The surface this nanobody covers is mostly helical, edged by loops, with histidines and a phenylalanine set among charged and polar side chains. It belongs to a DUF2267 domain-containing protein from Pseudonocardia sp. All the structures here are models, so every effect on binding is a prediction rather than a measurement.

Target: MDYQDFLKTVQQVAGNPGGHQIEHVACFTLQTLARRISKGETEDLAPRLPEELRSCIEYAGPPEKFDLDDFLQRLQEHLGVDRRVAEKVAKGTFAALWRAGTKEYTDMRAELPEDFQPLLDEAIGVTS

Starting nanobody: EVQLVESGGGLVQAGGSLRLSCVASGITIAGNFMAWYRQPPGNERDWVATIIRKLIFYADSVKGRFTVSRDNAKNTLYLQMNSLEPEDTATYYCWDEAYRIWGQGTLVTVSS

Predicted complex (target, then binder):
Amino acid sequence: MDYQDFLKTVQQVAGNPGGHQIEHVACFTLQTLARRISKGETEDLAPRLPEELRSCIEYAGPPEKFDLDDFLQRLQEHLGVDRRVAEKVAKGTFAALWRAGTKEYTDMRAELPEDFQPLLDEAIGVTS
Amino acid sequence: EVQLVESGGGLVQAGGSLRLSCVASGITIAGNFMAWYRQPPGNERDWVATIIRKLIFYADSVKGRFTVSRDNAKNTLYLQMNSLEPEDTATYYCWDEAYRIWGQGTLVTVSS
């Protein structure tokens, strides 16, 4: 999936995320995801991303365990946006990941807690 | 001891330039997700720029005027600020996402 198509998908779902560049919000969301899932899964996702965004899903530190609420709170804190905007940013990035690789998305979601699953379903729904 | 220390702030006239440094100790910053934020007097902290490995992103308000760089050998993140405006007056902070730590900040004052 090329860079512009990826960002267009994120933009279509996220809208105008509080004046941030869409590539920044996508990159931060990918980085936050990388902290939550296994290294094996980030290595499988990376080749599906546009080359420009592959560094965003790299994370060398210890895996963290956190739920959807904490995931969204991290987005809110760093982007300076409210919860509604953080949810749209997350959904848009997941929608782009689904389009980039449906198998890799499915494997990724299997590593996430149950509370992520409705948002991940919504992300698939907006790309159809 | 793990810390980030910003320096290089000061008083400068509009149109001037400053280079801020963020020296890390107790951690290695190479390749890390790091960011610059600023807090104008009496306002909330605003995002300025982010670096992840080689990718660099800028807030629209500073794009073209500010440049982020990282010297891995010196374990230092830089913010080169050119064409400074009074609206750039703020305390500037660096942030490391991997360790989730802030620096103490360095004050930049831009006079008209």
């Amino acid at each position: 999936m090329d860079y512009q198509d990826f960002l267009k998908t994120v933009q279509q779902v996220a809208g105008n995320p509080g004046g941030h560049q869409i590539e920044h919000v996508a990159c931060f969301t990918l980085q936050t995801l990388a902290r939550r899932i296994s290294k094996g899964e980030t290595e499988d996702l990376a080749p599906r991303l546009p080359e420009e965004l592959r560094s965003c899903i790299e994370y060398a530190g210890p895996p963290e365990k956190f739920d959807l609420d904490d995931f969204l709170q991290r987005l809110q804190e760093h982007l300076g946006v409210d919860r509604r905007v953080a949810e749209k940013v997350a959904k848009g990035t997941f929608a782009a990941l689904w389009r980039a690789g449906t198998k890799e998305y499915t494997d990724m979601r299997a590593e996430l807690p149950e509370d992520f699953q409705p948002l991940l379903d919504e992300a698939i729904g907006v790309t159809s | 001891e793990v810390q980030l220390v910003e320096s290089g702030g000061g008083l400068v006239q509009a149109g001037g330039s400053l280079r801020l440094s963020c020296v890390a100790s107790g951690i290695t910053i190479a390749g890390n997700f790091m960011a610059w934020y600023r807090q104008p007097p009496g306002n909330e902290r605003d995002w300025v720029a982010t670096i992840i490995r080689k990718l660099i992103f800028y807030a629209d308000s500073v794009k073209g005027r500010f440049t982020v760089s990282r010297d891995n050998a010196k374990n230092t993140l830089y913010l080169q600020m050119n064409s400074l405006e009074p609206e750039d007056t703020a305390t500037y902070y660096c942030w490391d996402e991997a360790y989730r730590i802030w620096g103490q900040g360095t004050l930049v004052t831009v006079s008209s």

Numbering is sequential along each chain, with no antibody scheme. Mutations always belong to the binder, and the residues they touch belong to the target. Each candidate is compared with the baseline, the best design so far.

What happens when phenylalanine 33 goes to asparagine, threonine 50 to serine and phenylalanine 57 to glycine? In CDR1, Phe33 packs on target Phe28 and Gln31. In CDR2, Thr50 hydrogen-bonds to His24, and Phe57 lies against Glu23, His24 and Cys27. The combination is predicted to impair binding, and yields no reliable pose. Losing two rings probably costs packing, but no single mutation can be blamed.

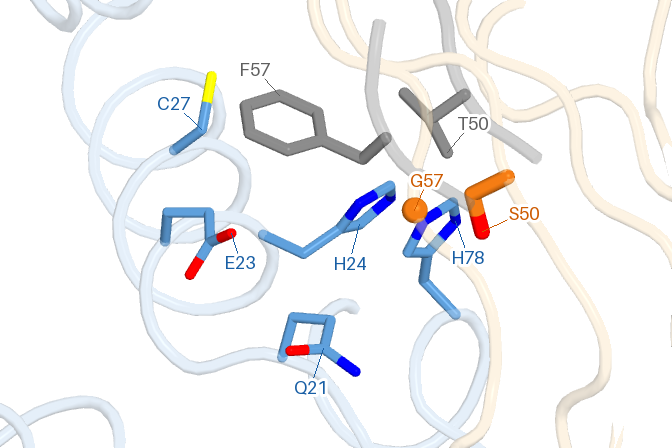
Phenylalanine 57 to glycine and threonine 50 to serine near target Glu23, His24 and Cys27, with old side chains gray, new ones orange and target residues blue. Each close-up shows one of several predicted models, with close polar atoms joined by dashes; the text counts only contacts that most of the models share.

What about glutamate 97 to leucine, in CDR3? The glutamate rests on target Phe28, and its backbone hydrogen-bonds to Arg35. The calculation disfavors this candidate. Its placement is uncertain, and the old contacts offer no clear explanation.

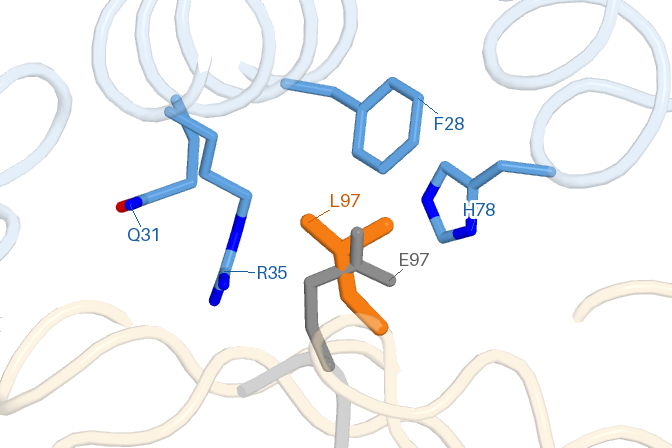
Glutamate 97 to leucine, beside target Phe28 and Arg35.

How does phenylalanine 33 to glutamine fare, replacing the ring that meets target Phe28 and Gln31? It is predicted to bind more weakly. No dependable pose emerges, but a flexible polar amide is plausibly a poor partner for Phe28.

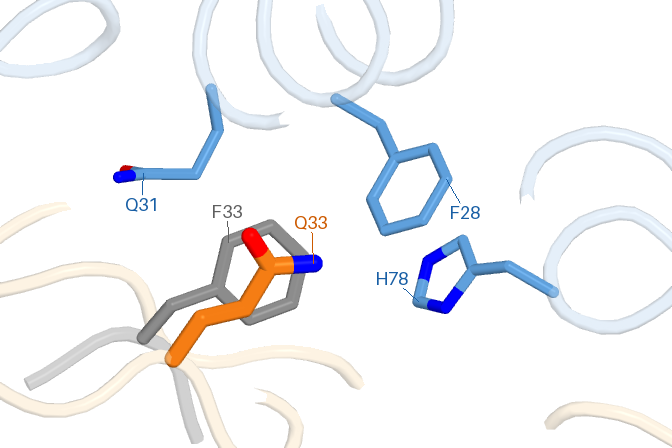
Phenylalanine 33 to glutamine, beside target Phe28 and Gln31.

What does arginine 100 to tryptophan do? This CDR3 arginine forms a salt bridge with target Glu77 while sitting near the like charge of Arg74. The mutation is predicted to be damaging, leaving the pose unresolved. The salt bridge may be worth more than the repulsion costs.

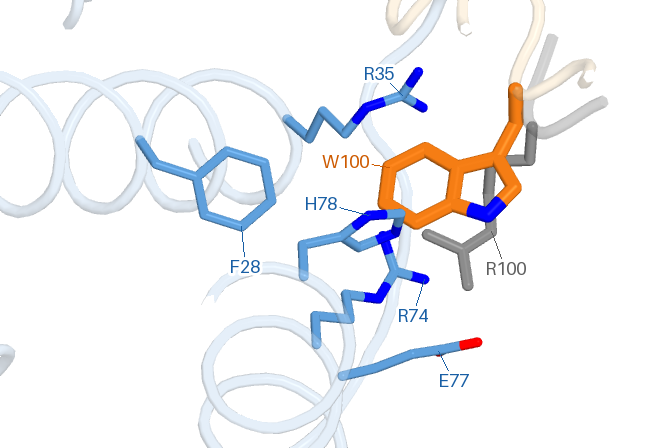
Arginine 100 to tryptophan, near target Arg74 and Glu77.

And leucine 55 to aspartate, in CDR2? The leucine only grazes target Glu52, Ser55 and Cys56. Aspartate is expected to reduce affinity. The model cannot place this candidate firmly, though repulsion from target Glu52 is a reasonable guess.

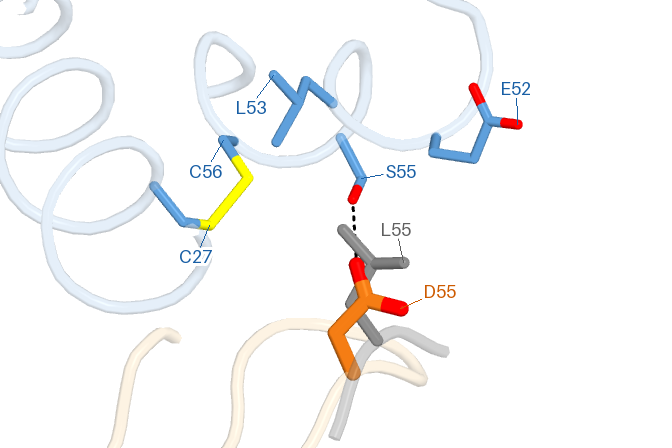
Leucine 55 to aspartate, near target Glu52, Ser55 and Cys56.

Where does arginine 100 to glutamine lead, with a neutral polar group replacing the partner of target Glu77? The calculation disfavors it and finds no convincing pose. Glutamine can hydrogen-bond but cannot form a salt bridge, which again suggests that the charge matters.

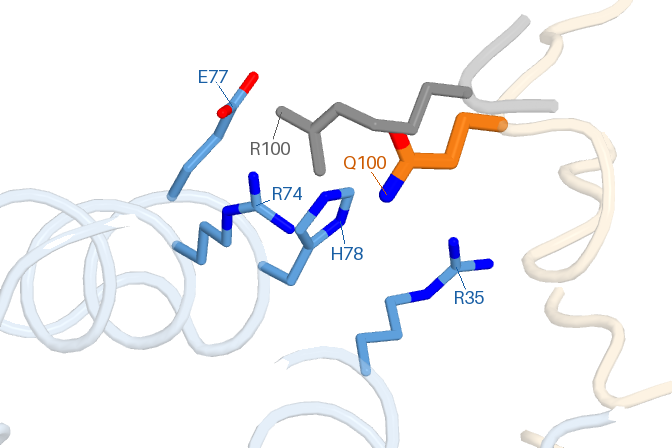
Arginine 100 to glutamine, near target Arg74 and Glu77.

What follows from leucine 55 to serine, at that light contact with target Glu52, Ser55 and Cys56? It is predicted to be tolerated, with no real gain, so the baseline stays. The serine brushes target Glu52 and Ser55, while binder Trp47 and Asp60 gain hydrogen bonds to His24 and Gln21, respectively. Aspartate's trouble therefore seems to lie in its charge more than in the loss of leucine.

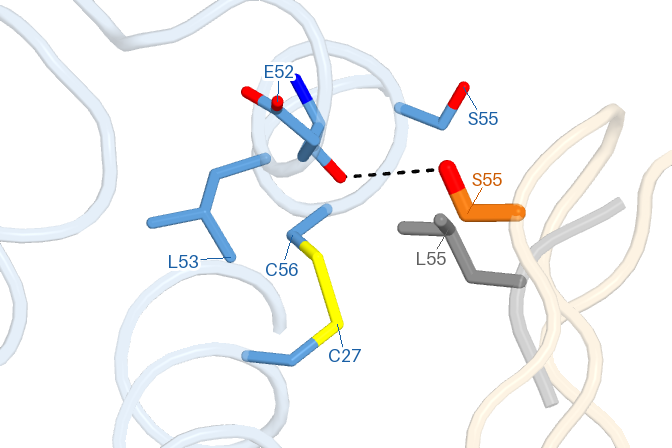
Leucine 55 to serine, near target Glu52, Ser55 and Cys56.

How about threonine 50 to leucine, where the threonine both packs on target His24 and hydrogen-bonds to it? This is predicted to impair binding, with no trustworthy pose. Leucine lacks the hydroxyl and is bulkier, so it may both forfeit the bond and crowd the histidine.

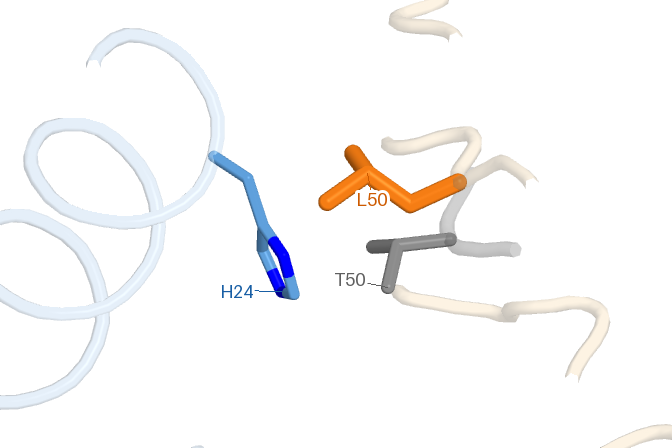
Threonine 50 to leucine, beside target His24.

What comes of arginine 100 to glycine, removing the side chain that lies near target Arg74 and pairs with Glu77? Affinity is expected to fall, and the pose is uncertain. Large, polar and minimal replacements have now all lost, which points to their shared lack of positive charge.

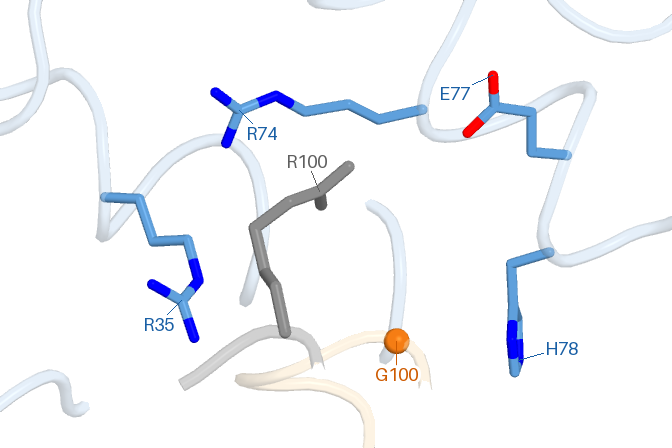
Arginine 100 to glycine, near target Arg74 and Glu77.

What if asparagine 32 goes to arginine, phenylalanine 33 to tryptophan and alanine 98 to valine? Asn32 in CDR1 has no consistent contact, Phe33 meets target Phe28 and Gln31, and Ala98 in CDR3 skims Arg35. The candidate is predicted to bind more weakly. All three side chains grow, so crowding is possible, but without a settled pose the cause stays open.

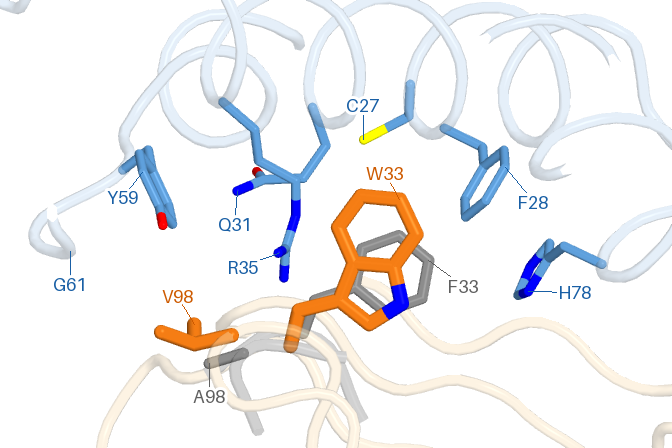
Phenylalanine 33 to tryptophan and alanine 98 to valine, near target Phe28, Gln31 and Arg35.

How does the contact with target Phe28 and Gln31 respond to phenylalanine 33 to leucine? Predicted binding is essentially unchanged, and the baseline stands. Leucine keeps the packing on Phe28 and gives up Gln31. Since glutamine does worse here, hydrophobic contact with Phe28 looks like the important part.

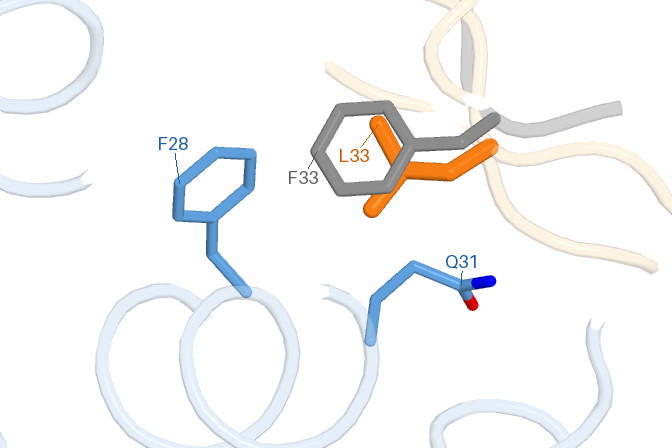
Phenylalanine 33 to leucine, beside target Phe28 and Gln31.

What is the effect of arginine 53 to glycine? This CDR2 arginine packs on target Ser55 and Glu58 and forms a salt bridge with the latter. The mutation is predicted to improve binding and enters the baseline. Glycine hardly touches target Ser55 and Tyr59, but binder Ile52 now packs on Cys56 and Tyr59, and binder Leu55 on target Ser55. Removing the long side chain apparently lets the loop settle closer, outweighing the salt bridge.

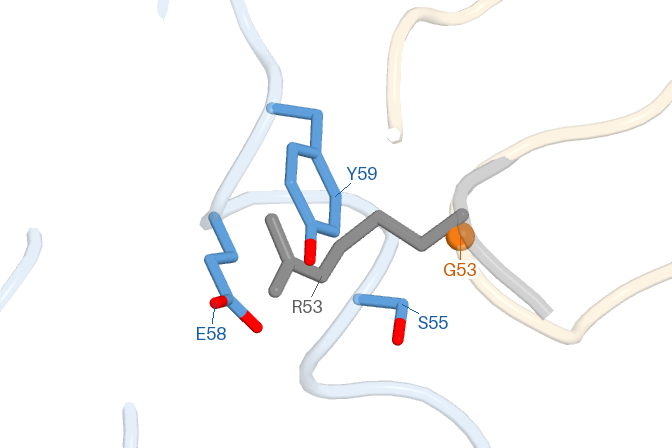
Arginine 53 to glycine, near target Ser55, Glu58 and Tyr59.

What do phenylalanine 33 to tyrosine, phenylalanine 57 to tryptophan and glutamate 97 to leucine do together? In this baseline, Phe33 touches target Phe28, Gln31 and His78, Phe57 covers Glu23, His24 and Cys27, and Glu97 meets Phe28 and Arg35. The trio is expected to enhance affinity greatly, and all three are carried forward.

Each retains its contacts and adds more. Tyr33 hydrogen-bonds to target His24 and His78, Trp57 reaches Gln21 and hydrogen-bonds to Glu23, and Leu97 packs on Gln31. Binder Trp95 gains packing on Phe28 and His78, while Ile52 shifts toward Cys27 and the CDR2 contacts gained with Gly53 disappear. Rings that both pack and hydrogen-bond seem well suited to this polar helix, but the credit cannot be divided. Leu97 alone lost on the starting design, so its value may depend on its surroundings.

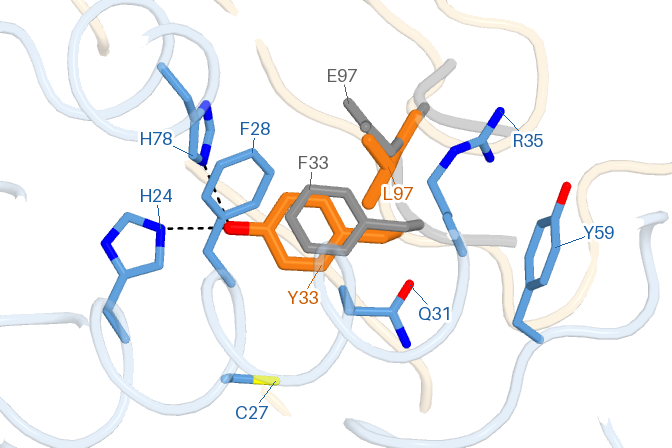
Phenylalanine 33 to tyrosine and glutamate 97 to leucine, near target His24, Phe28, Gln31 and His78.

What about isoleucine 52 to tyrosine, tryptophan 57 to serine and leucine 97 to asparagine? Ile52 in CDR2 rests on target Cys27 and Gln31, Trp57 spans Gln21, Glu23, His24 and Cys27, and Leu97 packs on Phe28 and Gln31. The set is predicted to be severely damaging and gives no credible pose. Two large nonpolar surfaces vanish and tyrosine may not fit, so several causes are possible.

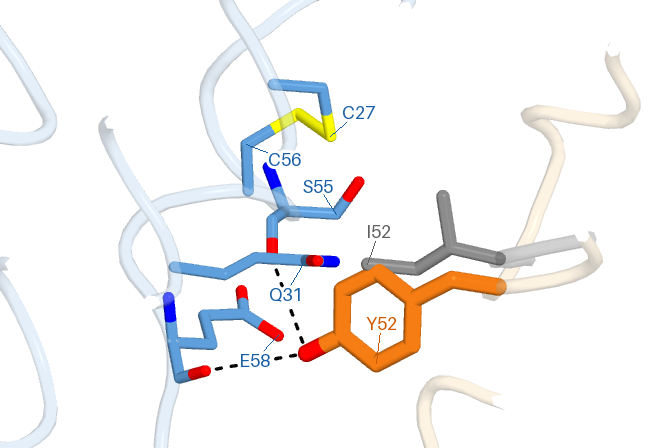
Isoleucine 52 to tyrosine, near target Cys27, Gln31 and Cys56.

How does CDR3 take leucine 97 to glutamine, alanine 98 to tyrosine and arginine 100 to glutamate? Leu97 packs on target Phe28 and Gln31, and both it and Ala98 hydrogen-bond to Arg35 through their backbones. Arg100, still against Arg74, now pairs with Glu64. The calculation strongly disfavors this candidate.

The backbone bonds survive, Tyr98 packs on target Tyr59, Ala60 and Gly61, and Glu100 forms a salt bridge with Arg35. However, Gln97 loses the leucine's packing, Glu100 sits near the like charge of Glu64, and binder Trp57 loses its bond to Glu23. Those costs presumably outweigh the new contacts, though no mutation is isolated.

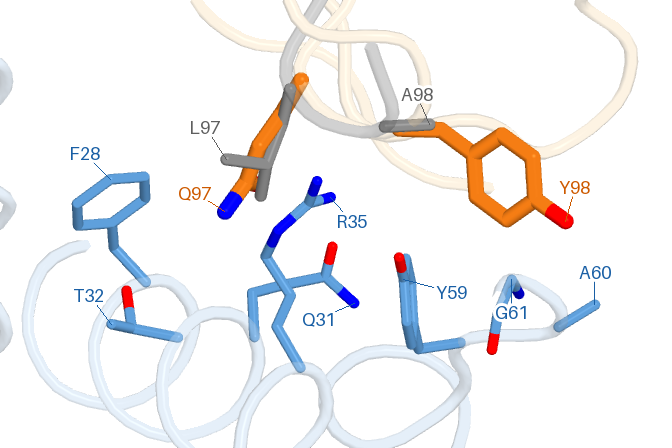
Alanine 98 to tyrosine and leucine 97 to glutamine, near target Phe28, Arg35 and Tyr59.

What does tyrosine 33 to histidine bring? The tyrosine hydrogen-bonds to target His24 and His78 and packs on Phe28, Gln31 and His78. Histidine is predicted to bind far more weakly, with no secure pose. Shorter and more polar, it probably neither bridges the two histidines nor supplies the hydrophobic surface that phenylalanine and leucine offer.

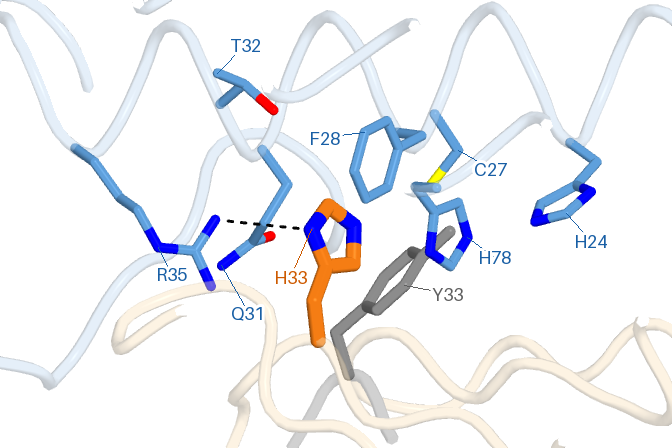
Tyrosine 33 to histidine, among target His24, Phe28 and His78.

And isoleucine 52 to leucine, which rearranges the side chain lying on target Cys27 and Gln31? This is predicted to be advantageous, and the candidate becomes the baseline. Leucine packs on target Ser55 and Cys56 instead. With size and hydrophobicity unchanged, the likely reason is shape: branching farther from the backbone may fit this neighboring helix better.

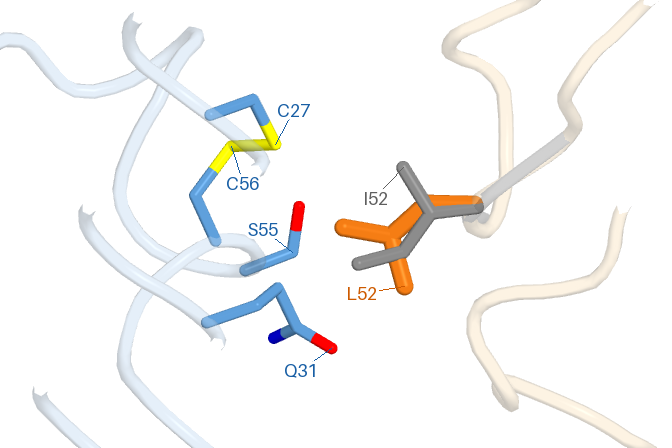
Isoleucine 52 to leucine, among target Cys27, Gln31, Ser55 and Cys56.

What happens with tryptophan 57 to serine alone? The tryptophan covers target Gln21, Glu23, His24 and Cys27 and hydrogen-bonds to Glu23. Affinity is expected to drop sharply, and no reliable pose is found. Serine is presumably too small to cover that patch, consistent with both earlier combinations that shrank this position.

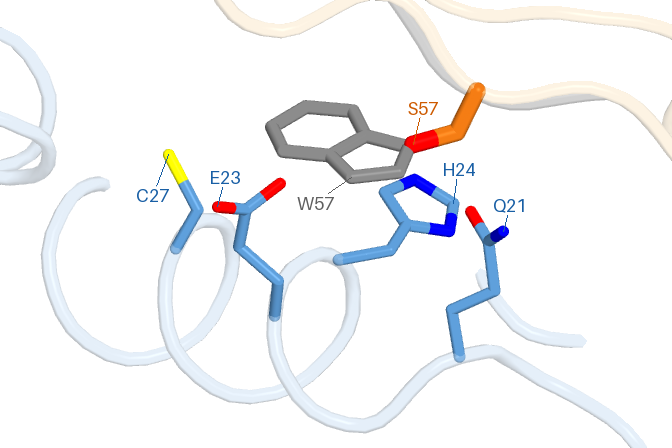
Tryptophan 57 to serine, laid onto the earlier design's pose, near target Gln21, Glu23, His24 and Cys27.

The best design carries Tyr33, Leu52, Gly53, Trp57 and Leu97. Its interface is modeled with confidence, and it is predicted to bind far more tightly than the start.

Final nanobody: EVQLVESGGGLVQAGGSLRLSCVASGITIAGNYMAWYRQPPGNERDWVATILGKLIWYADSVKGRFTVSRDNAKNTLYLQMNSLEPEDTATYYCWDLAYRIWGQGTLVTVSS

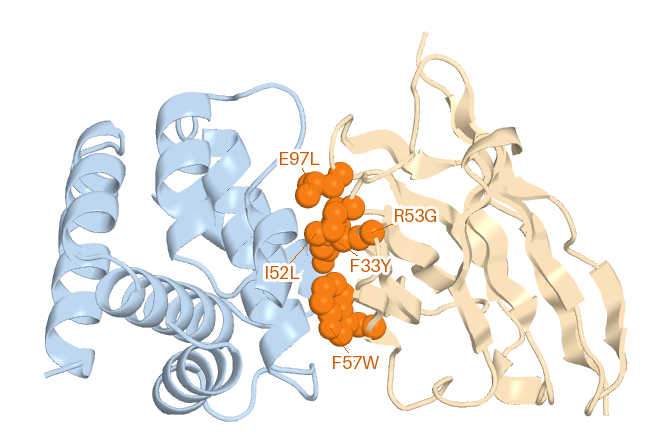
The final complex, with the target pale blue, the binder pale orange and side chains that differ from the start as orange spheres.

So what does this target want? The predictions favor broad coverage of the helix bearing target His24 and Phe28. That means a large aromatic at binder position 57, a hydrophobic residue at 33, preferably a tyrosine that bridges target His24 and His78, and threonine at 50 to hydrogen-bond with His24. The binder's framework residues Tyr37 and Trp47 and its CDR3 Trp95, all unvaried, add contacts with the same histidines.

In CDR2, the calculation favors leucine at 52 against target Ser55 and Cys56, with glycine at 53. In CDR3, it favors arginine at 100 within reach of a target glutamate, while the backbones of 97 and 98 hold target Arg35. Leucine at 97 is supported only alongside Tyr33 and Trp57. The predictions argue against glutamine or histidine at 33, small residues at 57, leucine at 50, aspartate at 55 and giving up the positive charge at 100.